# Minibinder design against an acyl-CoA thioesterase

The target is an acyl-CoA thioesterase from an Alphaproteobacteria bacterium.

Target sequence: MQVPFVYQRQIHWGETDAAGIVYTGQFLDFMLEAVECWWREVVGLDWYKMNTELSMGTPMVSTHIDFKAPVYDGDLLDLSVTVEHLGGASIKHFITGRGPDGSERFEGSLTGAIVNNKIMKAVRIPDDWRQTIEAYQAACKSAANK

Starting binder: SRRFVFRVRRGDIIPDAFVEIGDDSVLISFRIDMDNGWTLRFSARYRFPDGPATPDEIARLVAEPLRVILRLYRRFFLRDH

Here is the predicted structure of the unmutated complex.
């Protein structure tokens, strides 16, 4: 598996304004897609099964986007996903979106709380998930040093 | 830099808004404190390389991040993530 995990996302006409520039709200969708794929590929968990079989959710309690340069219709974005912070009952993903020329178009973060979705109370991240996420963080740090 | 704080009513929800105007960027932040003790936050930084954003530019811009925090609020209560 490549580290950091990268989600490739093709930009389509319907996601852009008259000038061909992607709307703010679409970036939330791009980041949510990337983090969902990250859970599936890195942790082995589908969000659907997490909610329906485990009665657990990961609602986003904090989201940030720093728009550095425009994203245009037809761009193929590479969204790299790292774990900036792993708390007892929360996880903060850091996302960097790069364009076809390798330039950084945006940075963002999604902080999800891990909750029992029936009572909306925070629950501790299961030990096996934590071990997997910590191994991912270590792999990303090792790769950045090269 | 200049800072503005205001509140925006959307039915029973009153997001707090914070706008920070820098030389070449504007940071727009929203916060919703919920009755169940949870706080939701969204912020976005937009670049204005030709100098500080005008009040008219900011007024037009605020609607997009407002829609985002309201969408995050709906996802929280509908148990989608």
């Amino acid at each position: 598996m490549q580290v950091p995990f990268v989600y490739q996302r093709q930009i389509h006409w319907g996601e852009t304004d008259a000038a061909g520039i992607v709307y703010t709200g679409q970036f939330l969708d791009f980041m949510l897609e990337a983090v969902e794929c990250w859970w599936r590929e890195v942790v082995g968990l589908d969000w659907y099964k997490m909610n329906t079989e485990l009665s657990m959710g990961t609602p986003m309690v904090s989201t940030h986007i720093d728009f550095k340069a425009p994203v245009y219709d037809g761009d193929l974005l590479d969204l790299s996903v790292t774990v900036e912070h792993l708390g007892g009952a929360s996880i903060k993903h850091f996302i960097t979106g790069r364009g076809p020329d390798g330039s950084e178009r945006f940075e963002g973060s999604l902080t999800g709380a891990i909750v029992n979705n029936k009572i909306m109370k925070a629950v501790r991240i299961p030990d096996d998930w934590r071990q997997t996420i910590e191994a991912y963080q270590a792999a990303c740090k090792s790769a950045a040093n090269k | 830099s200049r800072r503005f704080v205001f509140r925006v009513r959307r039915g029973d929800i009153i997001p707090d808004a914070f706008v920070e105007i820098g030389d070449d960027s504007v940071l727009i932040s929203f916060r919703i404190d919920m009755d169940n003790g949870w706080t939701l936050r969204f912020s976005a930084r937009y670049r204005f390389p030709d100098g500080p954003a005008t009040p008219d530019e900011i007024a037009r811009l605020v609607a997009e991040p407002l829609r985002v925090i309201l969408r995050l609020y709906r996802r929280f209560f509908l148990r989608d993530h």

All structures and outcomes described here come from model predictions, and none has been measured experimentally.

1. The binder substitutions Ser43Glu, Arg45Tyr, Leu72Val and Arg79His give a mutant that ranks far worse than the starting design. Originally, binder Ser43 makes backbone hydrogen bonds with target Thr63 and Ile65, and Arg45 with target Ile65 and Phe67, joining strand to strand. This pairing now slips by two residues, and binder Trp38 and Leu40 lose their hold on target Val61. The slip probably accounts for much of the loss, and the starting design remains the incumbent.

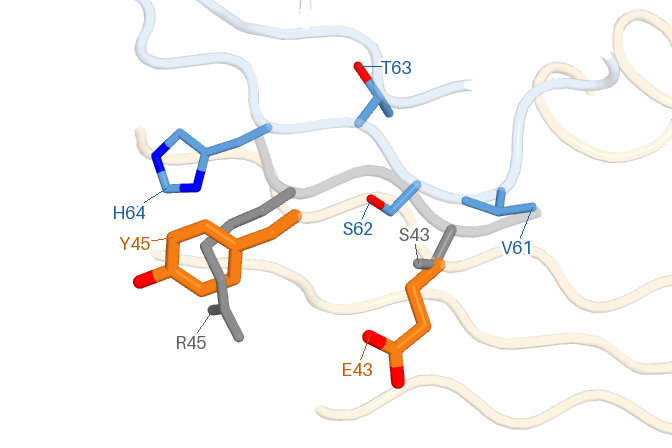
Arg45Tyr and Ser43Glu beside target Val61 to His64, with the old binder laid onto the new pose, old side chains gray, new ones orange and target residues blue. Only one of the repeated predictions is pictured each time, with dashes for its possible hydrogen bonds; the text goes by what most predictions agree on, which may be fewer bonds.

2. With Arg41Leu, Ala44Asn, Arg45Gly and Arg71Thr, predicted binding is greatly reduced. The mutant cannot be placed reliably on the target, so only the old contacts offer clues. Binder Arg41 and Arg45 belong to the pairing strand, which glycine may loosen, while helical Arg71 forms a salt bridge with target Asp29 that threonine cannot make.

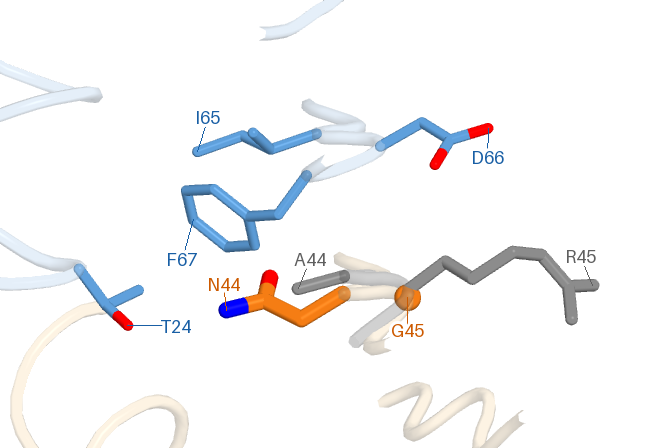
Arg45Gly and Ala44Asn, laid onto the earlier design's pose, near target Thr24, Ile65, Asp66 and Phe67.

3. The mutant carrying Arg41Glu, Ser43Ala, Tyr46Leu and Leu72Asn ranks much worse than the incumbent. The backbone pairing at binder positions 41 and 43 survives, but Ala43 loses serine's hydrogen bonds to target His64, and Leu46 has no hydroxyl for target Thr24. The pose shifts, with Asn72 leaving target Leu28 for Met60. Strand pairing alone appears insufficient.

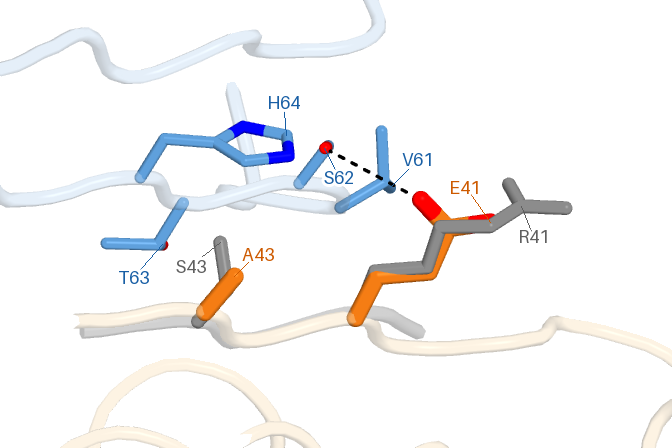
Arg41Glu and Ser43Ala alongside target Val61, Ser62, Thr63 and His64.

4. Computed binding goes down sharply with Phe42Tyr, Ala44Leu, Glu64Lys and Leu72Met. Binder Met72 still rests against target Leu28, and Leu44 reaches target Phe67, but Tyr42 gives up target Ile65. Binder Glu64 had hydrogen-bonded to the backbone and side chain of target Thr24, which Lys64 only grazes. That site plausibly prefers a hydrogen-bond acceptor to an amine.

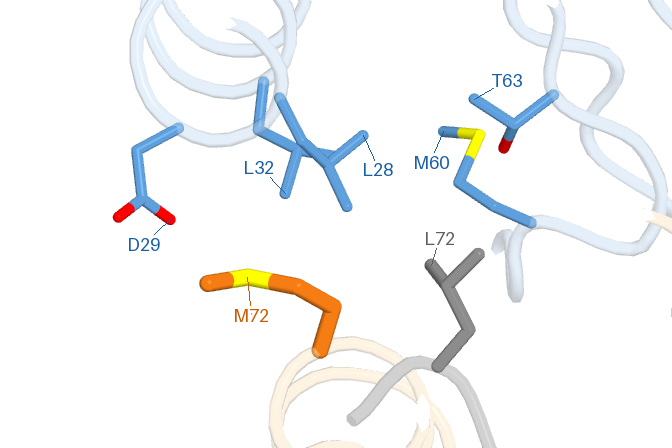
Leu72Met among target Leu28, Asp29, Leu32, Met60 and Thr63.

5. Together, Tyr46Phe, Glu64Asp, Leu72Tyr and Phe76Ile are predicted to be very harmful. Binder Phe46 lies against target Thr24 and Phe67, and Asp64 keeps a hydrogen bond to Thr24. The bulkier Tyr72 trades target Leu28 for Leu32 and Met60, Ile76 holds target Pro59 but loses Met120, and binder Arg71 parts from both Leu28 and Asp29. The helix may be seated less well.

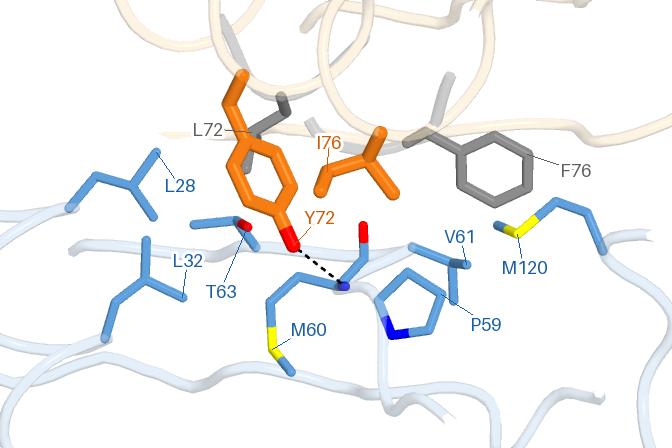
Leu72Tyr and Phe76Ile with target Leu28, Leu32, Pro59, Met60 and Met120.

6. Predicted affinity is far lower for Leu40Gly, Arg47Lys, Arg71Glu and His81Ser. No dependable pose emerges. Glycine removes the binder side chain that covered target Val61, and Glu71 would face target Asp29 with a like charge, either of which could hurt. Lys47 retains the positive charge that paired with target Asp66, but its own effect is unknown.

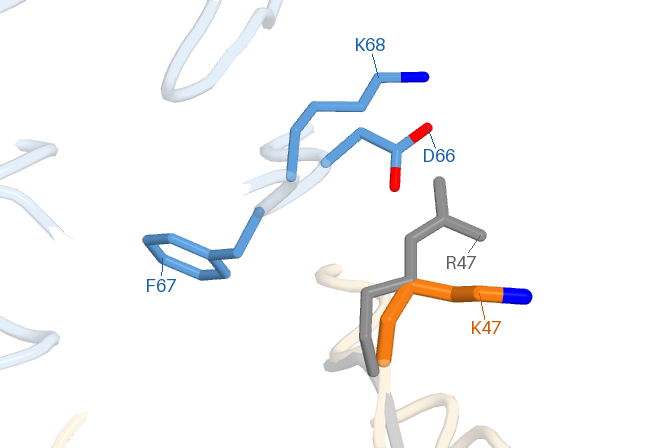
Arg47Lys near target Asp66, Phe67 and Lys68.

7. Combining Leu40Met, Ala44Tyr, Arg71Asn and His81Ser yields a mutant that ranks far worse. Binder Tyr44 fills space beside target Ile65 and Phe67, while binder Phe42 loses Ile65. Met40 only brushes target Val61, and Asn71 and Ser81 make no lasting contact with the target. The new aromatic contact apparently cannot offset the losses, which include the salt bridge to target Asp29.

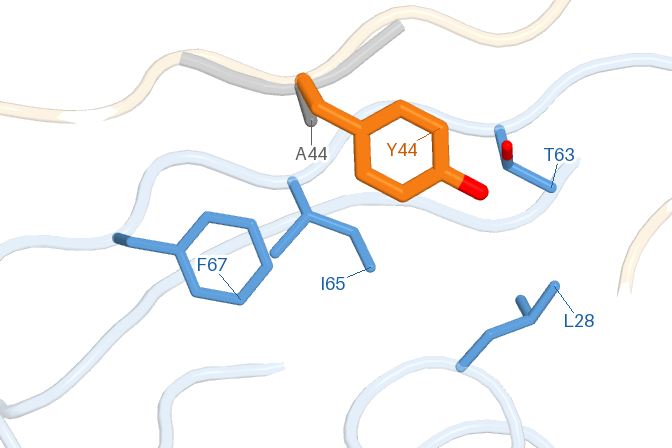
Ala44Tyr beside target Leu28, Thr63, Ile65 and Phe67.

8. Leu27Lys, Glu64Leu, Arg71Met and Phe76Leu reduce predicted binding by a wide margin. Binder position 27 hardly engages the target in either form. Leu64 cannot hydrogen-bond to target Thr24, Met71 touches target Asp29 without pairing its charge, and Leu76 retains only target Pro59. Making two polar anchors of the helix hydrophobic is a likely cost.

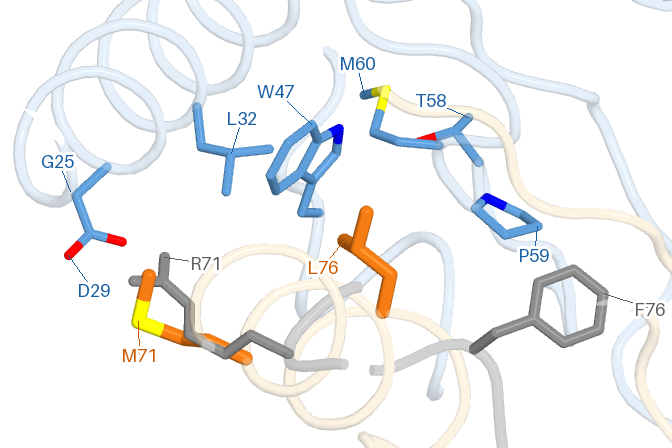
Arg71Met and Phe76Leu with target Gly25, Asp29, Leu32, Pro59 and Met60.

9. For Leu40Met, Arg41Glu, Ser43Glu and Leu72His, computed binding goes down steeply. The strand stays in register, and binder Glu43 still hydrogen-bonds to target His64, but the pose moves. Met40 exchanges target Val61 for Met60, His72 leaves target Leu28, and binder Trp38 loses its hydrogen bond to the backbone of target Met120. Both leucines may have helped to hold the binder in place.

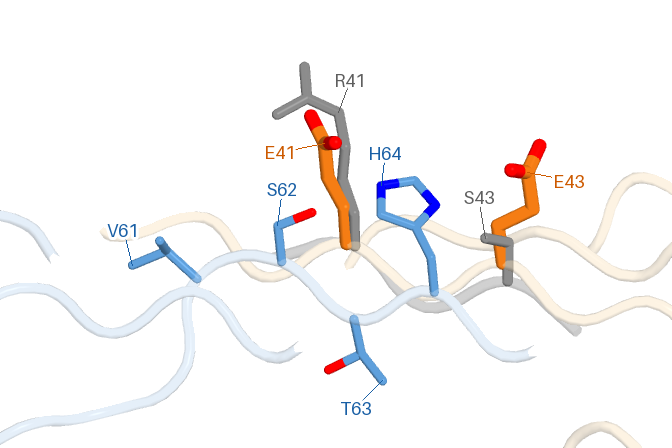
Ser43Glu and Arg41Glu along target Val61 to His64.

10. The set Arg45Asn, Tyr46Val, Arg71Ile and Arg79Trp ranks much worse. Binder Asn45 preserves the strand pairing and adds a hydrogen bond to target Asp66, while Trp79 spreads over target Trp47, Asn51, Gly57 and Thr58. However, Val46 no longer reaches target Thr24, and Ile71 keeps target Leu28 without the salt bridge to Asp29. Gains at the periphery seem not to compensate.

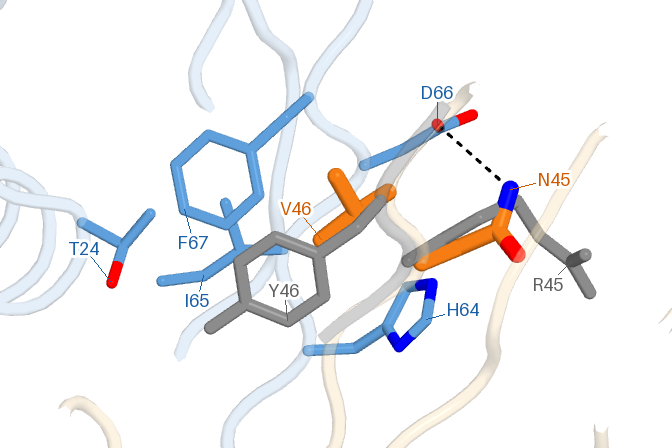
Arg45Asn and Tyr46Val near target Thr24, Ile65, Asp66 and Phe67.

11. Leu27Tyr, Arg45Tyr, Glu64Asp and Arg71Gly leave predicted affinity much lower. Binder Tyr27 remains marginal, and Tyr45 makes the same contacts as arginine, so tyrosine here need not make the strand slip. The shorter Asp64 bonds to the side chain of target Thr24 but misses its backbone. Gly71 abandons target Leu28 and Asp29 and may also destabilize the binder's helix.

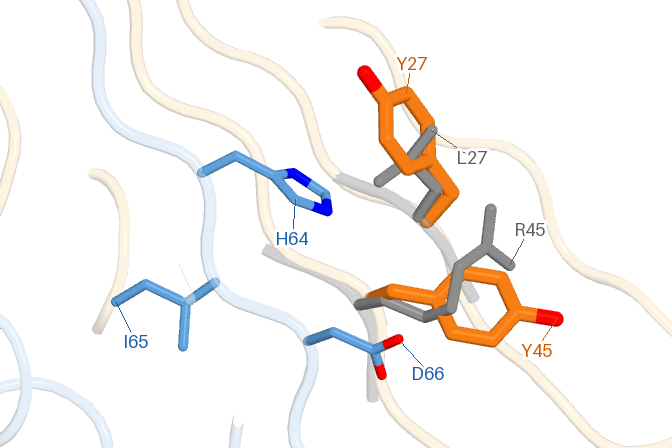
Arg45Tyr and Leu27Tyr next to target His64, Ile65 and Asp66.

12. With Phe4Tyr, Thr54Ser, Glu64Arg and His81Ser, the mutant ranks worse, and the starting design is still the incumbent. Binder positions 4 and 54 have no regular contact with the target, and Ser81 lets go of target Trp47. Arg64, like lysine before it, loses the hydrogen bonds to target Thr24, which is a plausible cause.

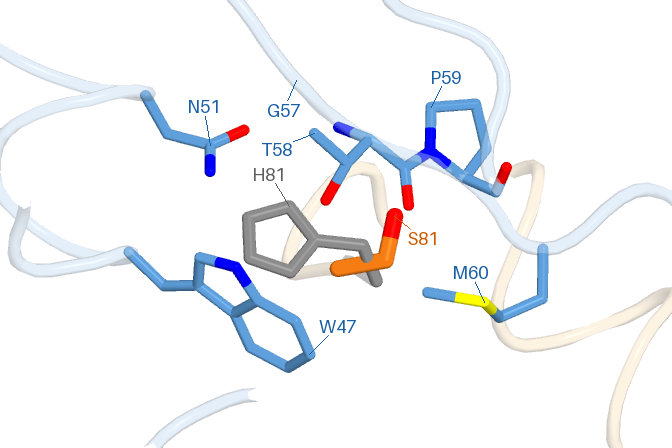
His81Ser near target Trp47, Asn51 and Gly57 to Met60.

13. The substitutions Trp38Val, Arg41Met, Ser43Asn and His81Tyr are predicted to be strongly harmful as a group. Binder Met41 and Asn43 maintain the strand pairing, and Tyr81 moves to target Met120. Binder Trp38 had covered target Val61, Ala113, Val115 and Lys121 and hydrogen-bonded to the Met120 backbone, whereas Val38 touches only Val61. Valine looks too small for this largely hydrophobic patch.

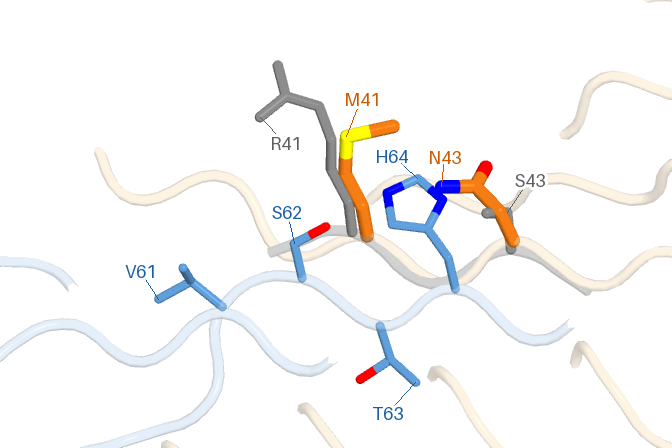
Ser43Asn and Arg41Met beside target Val61, Ser62, Thr63 and His64.

14. Predicted binding is severely reduced by Trp38Tyr, Arg41His, Ser43Tyr and His81Asn. The model settles on no trustworthy arrangement, so new contacts cannot explain the result. Tyrosine at binder position 38 is aromatic but lacks the breadth and ring NH of tryptophan, and the pairing strand carries two further substitutions that could contribute.

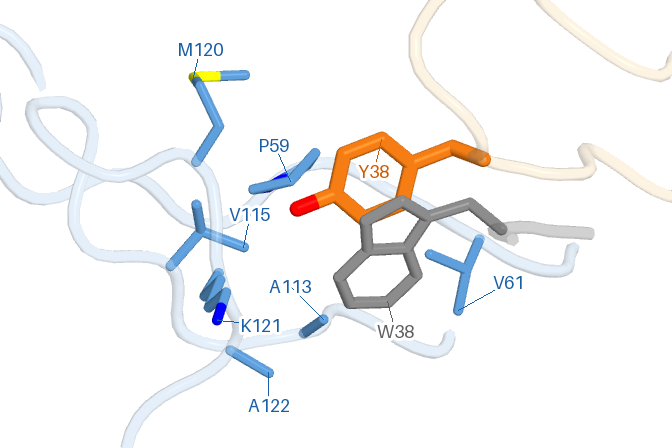
Trp38Tyr with target Val61, Ala113, Val115, Met120 and Lys121.

15. Computed binding goes up with Pro15Val, Tyr46Phe, Phe77Trp and His81Asn. Binder Phe77 had no stable target contact, but Trp77 nestles against target Pro59, Val61 and Met120 and hydrogen-bonds to the backbone of Met60. A larger ring bearing a donor suits this surface and is the likeliest source of the gain, although it is not tested alone. Binder Phe46 replaces a hydrogen bond to target Thr24 with nonpolar contact, as in mutant 5, and keeps target Phe67. Val15 and Asn81 stay clear of the target, so the old contact with target Trp47 appears dispensable. This mutant becomes the incumbent, with all four substitutions carried forward.

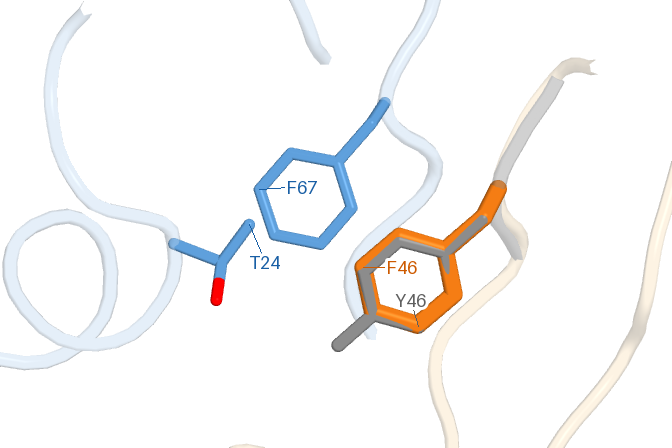
Tyr46Phe beside target Thr24 and Phe67.

16. Adding Phe42His, Pro55Asp, Ile58Val and Val68Asp gives a mutant that ranks better than the incumbent. Binder His42 keeps a ring against target Ile65 and turns a nonpolar contact with target Thr63 into a hydrogen bond, which may suit that hydroxyl-bearing residue. Binder Leu72 now reaches Thr63 as well. Asp68 sits against target Leu28 as valine did, and Asp55 and Val58 are off the interface, so contacts reveal little about these three. All four are kept.

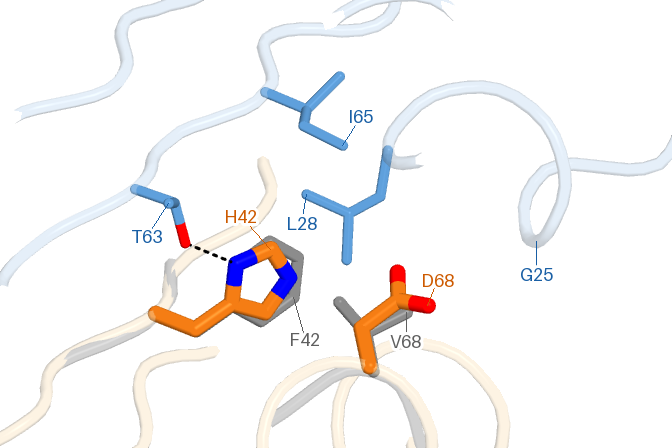
Phe42His and Val68Asp with target Gly25, Leu28, Thr63 and Ile65.

Mutant 16 is the best design overall. It combines the substitutions of mutants 15 and 16, ranks better than the start and has a confidently predicted interface.

Final binder: SRRFVFRVRRGDIIVDAFVEIGDDSVLISFRIDMDNGWTLRHSARFRFPDGPATDDEVARLVAEPLRDILRLYRRFWLRDN

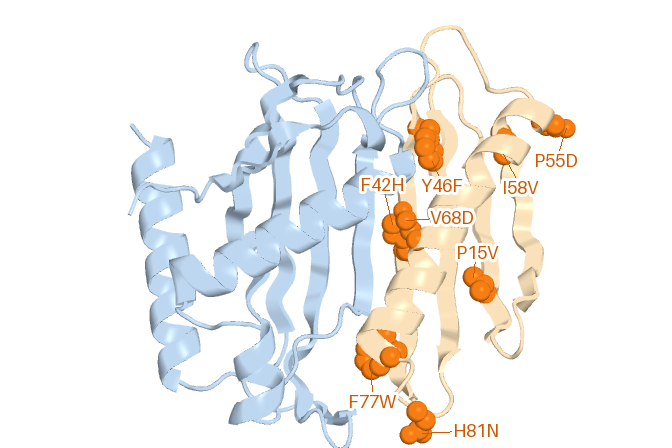
The whole final complex, with the target pale blue, the binder pale orange and side chains that differ from the start as orange spheres.

Because every mutant changes several residues, the preferences of single positions are inferences. The predictions favor a binder strand paired in register with target Val61 to Phe67, through the backbones of binder Arg41, Ser43 and Arg45. Along it, they favor Leu40 over target Val61, a polar ring at 42 for target Thr63 and Ile65, serine at 43 for target His64, an aromatic at 46 for target Thr24 and Phe67, and Arg47 opposite target Asp66.

Large aromatics are favored at one end of this strand, with binder Trp38 and Trp77 covering the surface around target Val61 and Met120 and each bonding to the target backbone. On the binder helix, the preferred side chains are glutamate at 64 for target Thr24 and Gly25, arginine at 71 for target Asp29, leucine at 72 for target Leu28 and Met60, and phenylalanine at 76 for target Leu32, Pro59 and Met60.

The predictions argue against smaller residues at binder position 38, glycine in the pairing strand, basic or hydrophobic residues at 64, loss of the positive charge at 71, and replacement of Leu72. They also give no support to trading these anchors for extra contacts at the edge of the site.